# Substitutions in a nanobody against a Fusobacterium cation transporter

The target is a cation transporter from Fusobacterium.

Target sequence: MFNKVKVVHSIPGRIRLLIPSLDKFPEQMKKHEHYITTIIKLKNGIKSVEFSYLTSKILIEYDKMKLKEQDIVDWLNKIWKIIVDNEDVYQGMSVDDVEKNVKRFFEMLKSELEGR

Starting nanobody, numbered sequentially along its chain: QVQLQESGGGLVQAGGSLRLSCAASGRALSRKNRGWYRQAPGKEREFVATILYNGDTNYADSVKGRFTISRDNAKNTVYLQMNSLKPEDTAVYYCAALPGSFFTRDYSLESVAYWGQGTQVTVSS

Structure prediction before any mutation:
Amino acid sequence: MFNKVKVVHSIPGRIRLLIPSLDKFPEQMKKHEHYITTIIKLKNGIKSVEFSYLTSKILIEYDKMKLKEQDIVDWLNKIWKIIVDNEDVYQGMSVDDVEKNVKRFFEMLKSELEGR
Amino acid sequence: QVQLQESGGGLVQAGGSLRLSCAASGRALSRKNRGWYRQAPGKEREFVATILYNGDTNYADSVKGRFTISRDNAKNTVYLQMNSLKPEDTAVYYCAALPGSFFTRDYSLESVAYWGQGTQVTVSS
């Protein structure tokens, strides 16, 4: 069974989720956060995405007239599953090597999300 | 479908041995790190052992010297050989596929990407 992202707190228009291992994310890679936030915002109606690395959480604000909580959860699970299922491309690489390829990985993720 | 299938659980007397198997289906799991976790009645699920794709292993202190994790990458299968079993080893055993934490090694429950359905191991006195 795929281990889905977990909702920590939710009200209409504002949701906080636990992202596994975000507190272990390399400091060197944090400057590339905008690639992921851009991907998340591809869903029409998402207004903002904020990471809290130390707590392994993200905060999403969204237009409650366009999206419901489950729409956000389903979208994040789709993104997370694609990341997890395709990470073997980078397995065994140094952080420096991953950083050199971050734009290519971002484009592959966009392509996977558009596929189907 | 991406699935993990455990087998080999059962009832055994204290001091006995069991070998658990976990077959993974799906290309997404073929190169992932793998692990075993267990949950005793009324307790939280706990780490037992991991094996990285490169073969490196790590064990919980409570099972070191008694349990051995191994993998057969050609069969996409991991094993847990459990020797010198004790009543406190009684639990549901779950196999896990971990995200390749190419940045860090993280064995926490939260970091597990896929769980199996579990297999019961019961050790009688």
């Amino acid at each position: 069974m795929f281990n889905k992202v977990k909702v920590v707190h939710s009200i209409p228009g504002r949701i906080r989720l636990l992202i596994p291992s975000l507190d272990k994310f390399p400091e060197q890679m944090k400057k590339h956060e905008h690639y992921i936030t851009t991907i998340i915002k591809l869903k029409n109606g998402i207004k903002s995405v904020e990471f809290s690395y130390l707590t392994s959480k993200i905060l999403i604000e969204y237009d409650k007239m366009k999206l419901k909580e489950q729409d956000i959860v389903d979208w994040l699970n789709k993104i997370w599953k694609i990341i997890v299922d395709n990470e073997d491309v980078y397995q065994g690489m140094s952080v420096d090597d991953v950083e050199k390829n971050v734009k290519r990985f971002f484009e592959m993720l966009k392509s996977e999300l558009e596929g189907r | 479908q991406v699935q993990l299938q455990e087998s080999g659980g059962g009832l055994v007397q204290a001091g006995g041995s069991l070998r658990l198997s976990c077959a993974a289906s799906g290309r997404a799991l073929s190169r992932k790190n793998r692990g075993w976790y267990r949950q005793a009645p009324g307790k939280e699920r706990e780490f037992v052992a991991t094996i990285l794709y490169n073969g490196d292993t790590n064990y919980a202190d409570s099972v070191k010297g008694r349990f051995t994790i191994s993998r057969d990458n050609a069969k996409n299968t991991v094993y847990l050989q459990m020797n010198s079993l004790k009543p406190e080893d009684t639990a549901v055993y779950y196999c896990a596929a971990l995200p390749g934490s190419f940045f860090t090694r993280d064995y926490s429950l939260e970091s597990v990407a896929y769980w199996g359905q579990g297999t019961q191991v019961t050790v009688s006195s």

All structures here are computer models, and every effect on binding is predicted from them rather than measured.

## P99M

Is binding lost with P99M? No, the prediction is a gain. In the binder's CDR3 loop, Pro99 only grazes the target's Glu87, whereas the longer, flexible methionine reaches target Pro20 and Trp80. The binder's Phe102 and Phe103 also gain hydrophobic contacts, suggesting that the loop fits more closely. Met99 is carried forward.

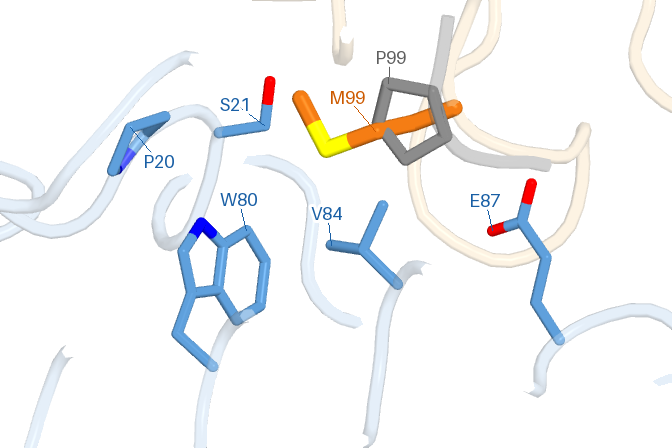
P99M, with the old side chain gray, the new one orange, and target residues including Pro20, Trp80 and Glu87 blue. Each close-up shows one of several predicted models, with close polar atoms joined by dashes; a bond that most other predictions lack is treated as absent in the text.

## D106Y and L109Q

Would you expect D106Y and L109Q to loosen the binder's hold? Yes, the modelled hold loosens. In CDR3, Asp106 forms a salt bridge with target Lys24, and Leu109 brushes target Asn3. Neither replacement keeps a lasting contact. The missing charge pair is a plausible cause, though the two substitutions cannot be separated here. Both are dropped.

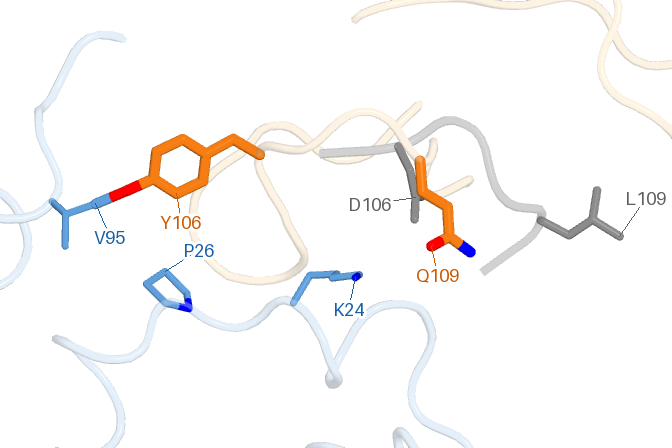
D106Y and L109Q with target Lys24, Pro26 and Val95, the old binder laid onto the new pose.

## T104A and A113V

Would T104A and A113V be a gain or a loss for binding? A predicted gain. In CDR3, Val113 keeps alanine's backbone hydrogen bond to target Asn3 and adds hydrophobic contact with target Val84, while the smaller Ala104 nearly lets go of target Lys24. The binder's Met99 trades target Pro20 and Trp80 for Glu87. The added packing may help, but the credit belongs to the pair, and both are kept.

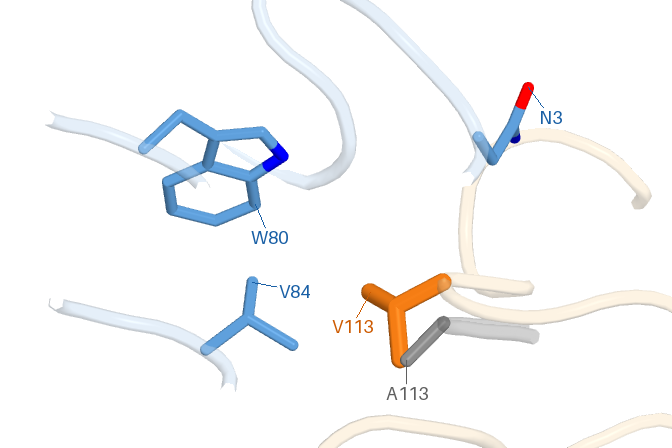
A113V with target Asn3, Trp80 and Val84.

## M99P, G100S and S101G

Do M99P, G100S and S101G leave affinity intact? No, predicted affinity drops sharply. The binder's Ser100 and Gly101 add hydrogen bonds around target Glu87 and Gln91, but proline gives up methionine's packing against target Val84 and Glu87. Farther along CDR3, Val112 and Val113 lose their backbone bonds to target Asn3. Proline is the likeliest cause, since replacing it alone is favorable. None of the three is kept.

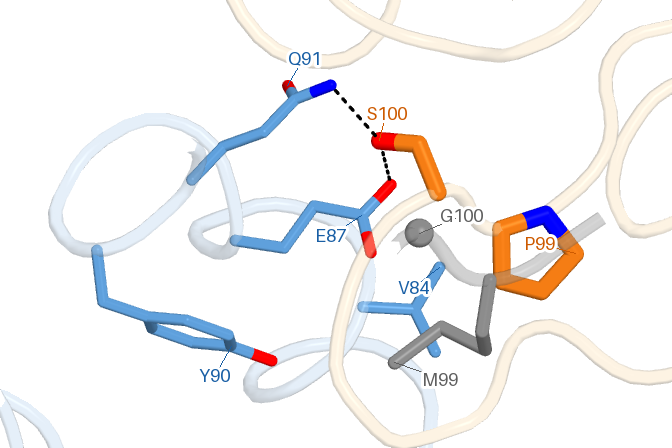
G100S and M99P with target Val84, Glu87, Tyr90 and Gln91.

## F102Y, E110Q and Y114L

Do F102Y, E110Q and Y114L make the association less stable? Yes, it is predicted to be far less stable. The variant cannot be placed reliably, so only the old CDR3 contacts offer clues. Binder Phe102 lies among the target's Phe25, Pro26, Met29, Tyr90 and Val98, a greasy setting that may not suit a hydroxyl. Leucine cannot reproduce binder Tyr114's hydrogen bonds to target Lys81 and Asp85, while binder Glu110 has little contact to lose. The best design so far stands.

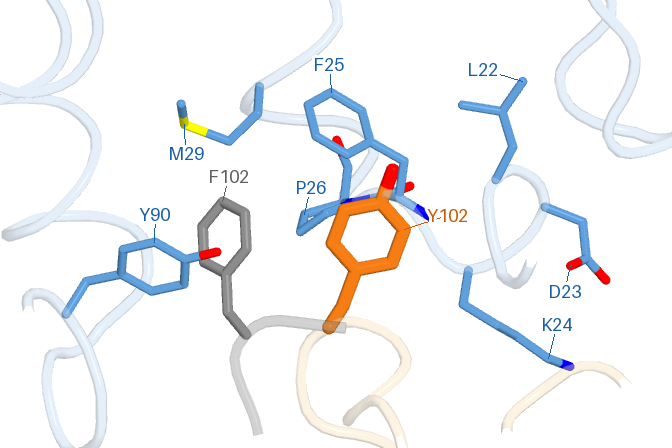
F102Y laid onto the earlier design's pose, with target residues including Phe25, Pro26, Met29 and Tyr90.

## L109Q and V113F

Is binding lost with L109Q and V113F? Yes, computed binding declines steeply. Binder Gln109, like leucine, merely skims target Asn3. Binder Phe113 keeps the backbone bond and rests against target Trp80 and Val84, but its neighbors Tyr114 and Trp115 lose packing contacts. The bulky ring may be displacing this stretch of the binder, although L109Q could contribute. Neither is kept.

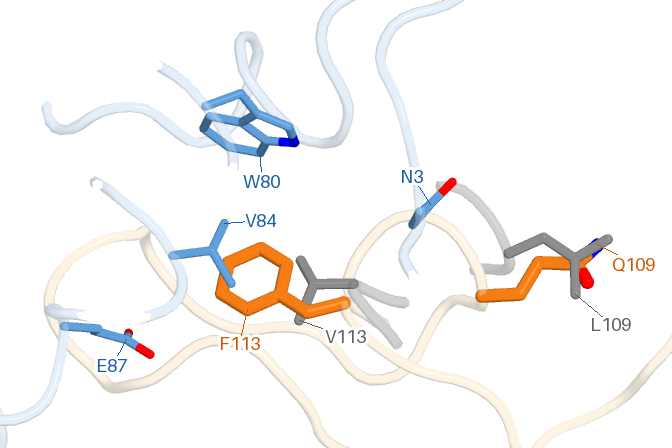
V113F and L109Q with target Asn3, Trp80, Val84 and Glu87.

## M99Y, D106Y and V113A

Would you expect M99Y, D106Y and V113A to loosen the hold? Yes, it is predicted to loosen greatly. The new contacts are uncertain, but the binder gives up the Asp106 charge that pairs with target Lys24, and changes two side chains that lie against target Val84. A rigid tyrosine and a short alanine may cover that surface poorly. The variant is set aside.

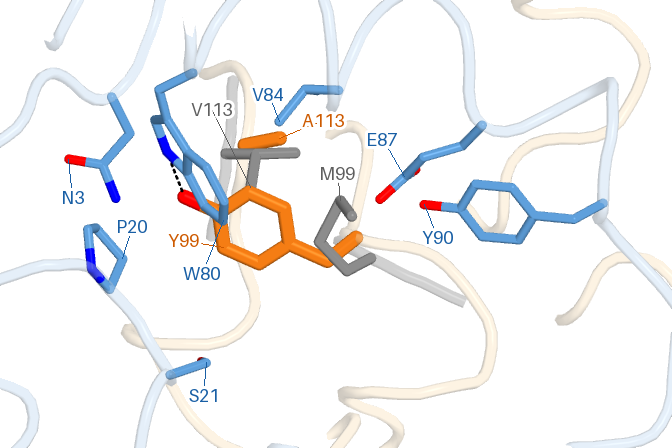
M99Y and V113A with target residues including Asn3, Trp80, Val84 and Glu87.

## K32F, S101H and A104W

Would K32F, S101H and A104W be a gain or a loss? A large predicted loss, with no dependable model of the complex. In the binder's CDR1, Lys32 bonds to the backbone of target Val84 and forms a salt bridge with target Glu87. A phenylalanine side chain can do neither. The other substitutions put rings at lightly touching CDR3 positions, possibly crowding them. All three are dropped.

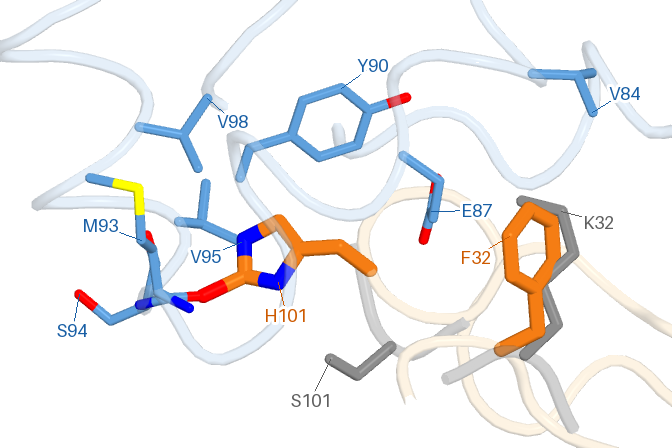
S101H and K32F with target residues including Val84, Glu87 and Tyr90.

## A28K and A104D

Do A28K and A104D leave affinity intact? No, computed affinity drops. Locally both look attractive: CDR1's Lys28 adds a hydrogen bond to the backbone of target Asp85, and CDR3's Asp104 settles against target Lys24. However, binder Arg27 loses its salt bridge with target Asp88, which may outweigh those additions. Both alanines stay.

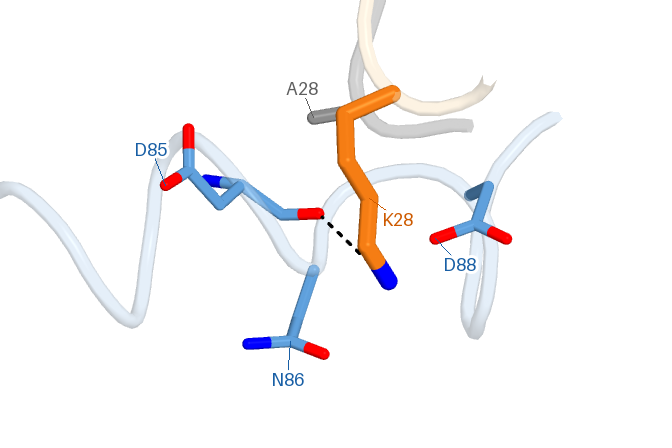
A28K with target Asp85, Asn86 and Asp88.

## R31P, E110L and V112L

Do R31P, E110L and V112L destabilize the association? Yes, its predicted stability falls a long way. Beforehand, binder Arg31 leans on target Gln91, binder Val112 makes a backbone bond to target Asn3, and binder Glu110 is hardly engaged. Proline might distort CDR1 beside Lys32, but without a trustworthy structure the cause remains open. None is carried forward.

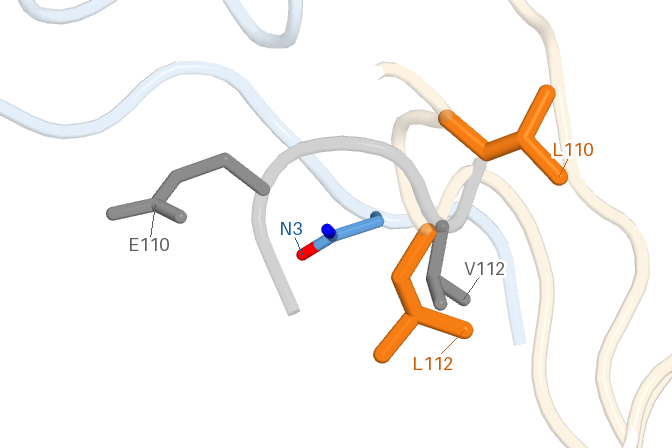
E110L and V112L laid onto the earlier design's pose, with target Asn3.

## A28L, S101N and D106H

Is binding lost with A28L, S101N and D106H? Yes, a large decline is predicted. Binder Leu28 loses alanine's contact with target Asp85, and binder Asn101 only grazes target Gly92. The salt bridges from binder positions 106 and 27 both disappear, and binder Met99 leaves target Val84 and Glu87 for Trp80. New contacts from binder Tyr53 apparently cannot compensate, and the variant is discarded.

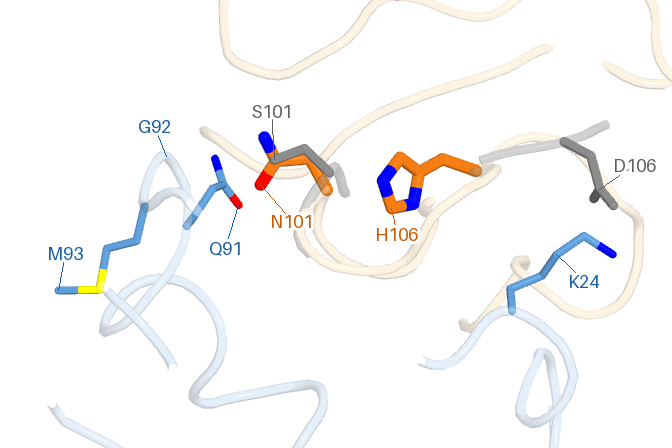
S101N and D106H with target Lys24, Gln91, Gly92 and Met93.

## K32W and V113L

Would you expect K32W and V113L to weaken the grip? Yes, the modelled grip is much weaker, and the binder's placement is uncertain. Both original residues touch target Val84. Tryptophan cannot replace lysine's salt bridge to target Glu87, and leucine may fit less neatly than compact valine. The best design so far is unchanged.

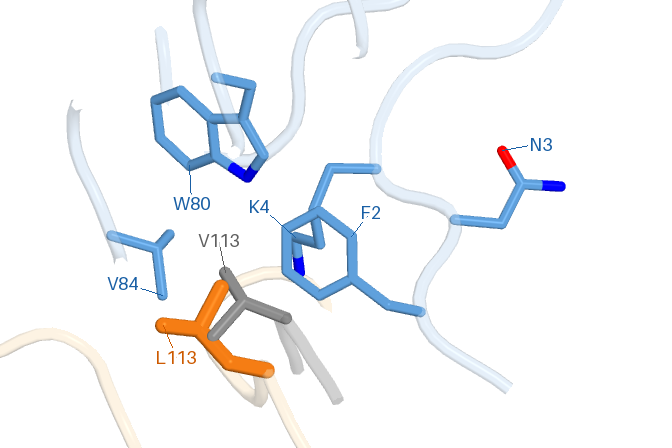
V113L with target residues including Asn3, Trp80 and Val84.

## G100S, S101G and R105G

Would G100S, S101G and R105G be a gain or a loss? A computed gain. Binder Ser100 keeps the backbone bond to target Glu87 and adds a hydrogen bond to target Gln91, while binder Gly101 makes another backbone bond to that glutamate. Binder Arg105 has no lasting contact, and its replacement lightly touches target Ser21 and Lys24.

The glycines may let CDR3 settle closer, since its Phe103 gains packing against target Ile83 and Tyr90, and its Leu109 gains a backbone bond to target Asn3. G100S and S101G fare badly alongside M99P, so context seems to matter. All three substitutions are kept.

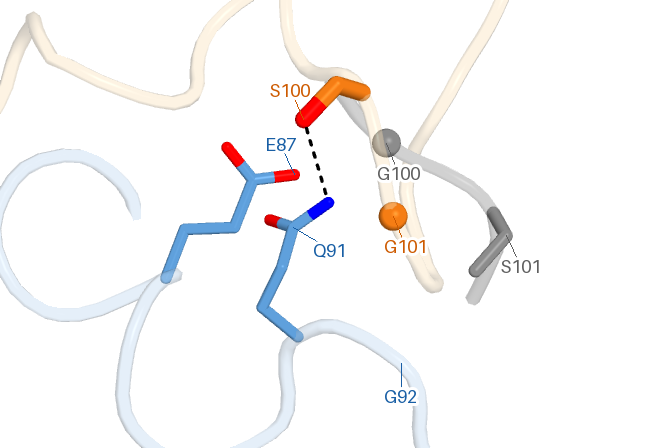
S101G and G100S with target Glu87, Gln91 and Gly92.

## G105A and Y114V

Do G105A and Y114V leave affinity intact? No, predicted affinity falls heavily, and no reliable arrangement emerges. Valine lacks the ring and hydroxyl with which binder Tyr114 covers target Met1, Phe2 and Val84 and bonds to target Lys81 and Asp85. That seems the greater sacrifice, though alanine could also restrict the loop. Neither is kept.

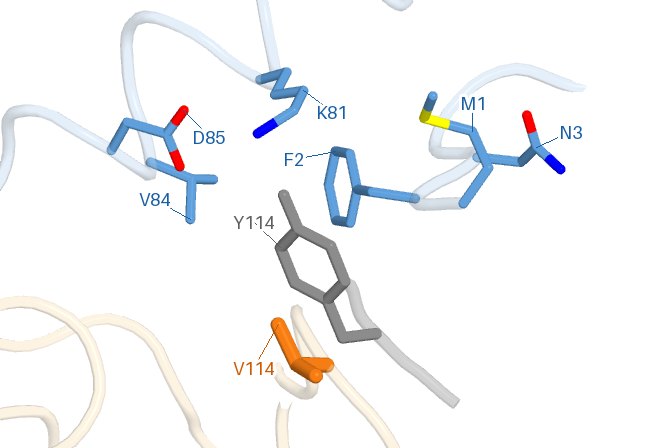
Y114V with target residues including Met1, Phe2, Lys81 and Asp85.

## M99Q, F103W and Y114W

Do M99Q, F103W and Y114W make the association less stable? Yes, much less stable in the prediction. With the new geometry unresolved, several causes are possible. Glutamine puts a polar group where binder Met99 meets target Val84. Tryptophan may be too large for binder Phe103's place among target Phe25, Ile83 and Tyr90, and it lacks binder Tyr114's hydroxyl. The variant is dropped.

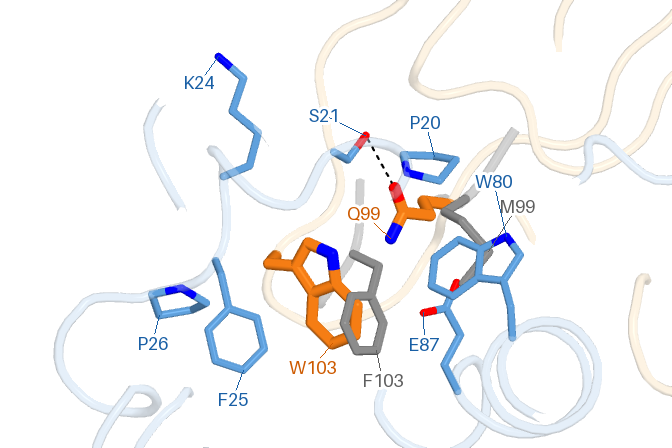
F103W and M99Q with target residues including Ser21, Phe25, Trp80 and Glu87.

## K32V and G101L

Is binding lost with K32V and G101L? Yes, predicted binding declines greatly. The structure is too uncertain to show new contacts, but both original binder residues engage target Glu87. Valine removes the positive charge, and leucine may disfavor the backbone shape that glycine allows. Neither is kept.

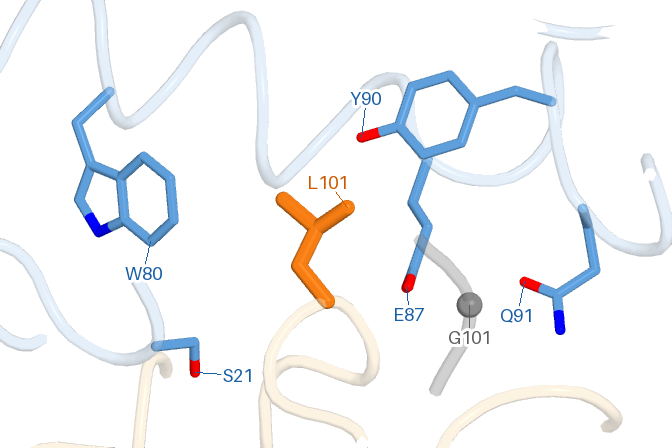
G101L laid onto the earlier design's pose, with target residues including Glu87, Tyr90 and Gln91.

## P99M, G100S, S101G, T104A, R105G and A113V together

The best design overall carries these six CDR3 substitutions. Its interface is modelled with confidence, and it is predicted to bind far better than the starting nanobody.

Final sequence: QVQLQESGGGLVQAGGSLRLSCAASGRALSRKNRGWYRQAPGKEREFVATILYNGDTNYADSVKGRFTISRDNAKNTVYLQMNSLKPEDTAVYYCAALMSGFFAGDYSLESVVYWGQGTQVTVSS

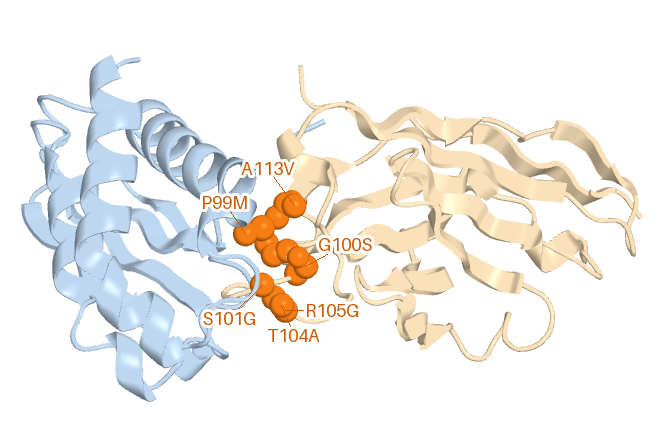
The whole final complex, with the target pale blue, the binder pale orange and side chains that differ from the start as orange spheres.

For this target, the predictions favor a hydrophobic CDR3 surface. Binder Phe102 and Phe103 cover the patch around target Phe25 and Tyr90, while the binder's flexible Met99 and compact Val113 meet target Val84. Binder Tyr114 supplies both a ring for packing and hydrogen bonds to target Lys81 and Asp85. Only Met99 is tested alone, so the other preferences are inferred from combinations.

They also favor polar anchors: binder Lys32 and Arg27 opposite target Glu87 and Asp88, small residues at binder positions 100 and 101 whose backbones reach target Glu87, and backbone bonds from binder positions 109, 112, 113 and 115 to the target's N-terminus.

The predictions argue against variants that remove the charge at binder position 32 or 106, restore proline at 99, enlarge 113 beyond valine, put bulk at 101, or replace the aromatics at 102, 103 and 114. A new contact appears to be worth little if established ones are lost along with it.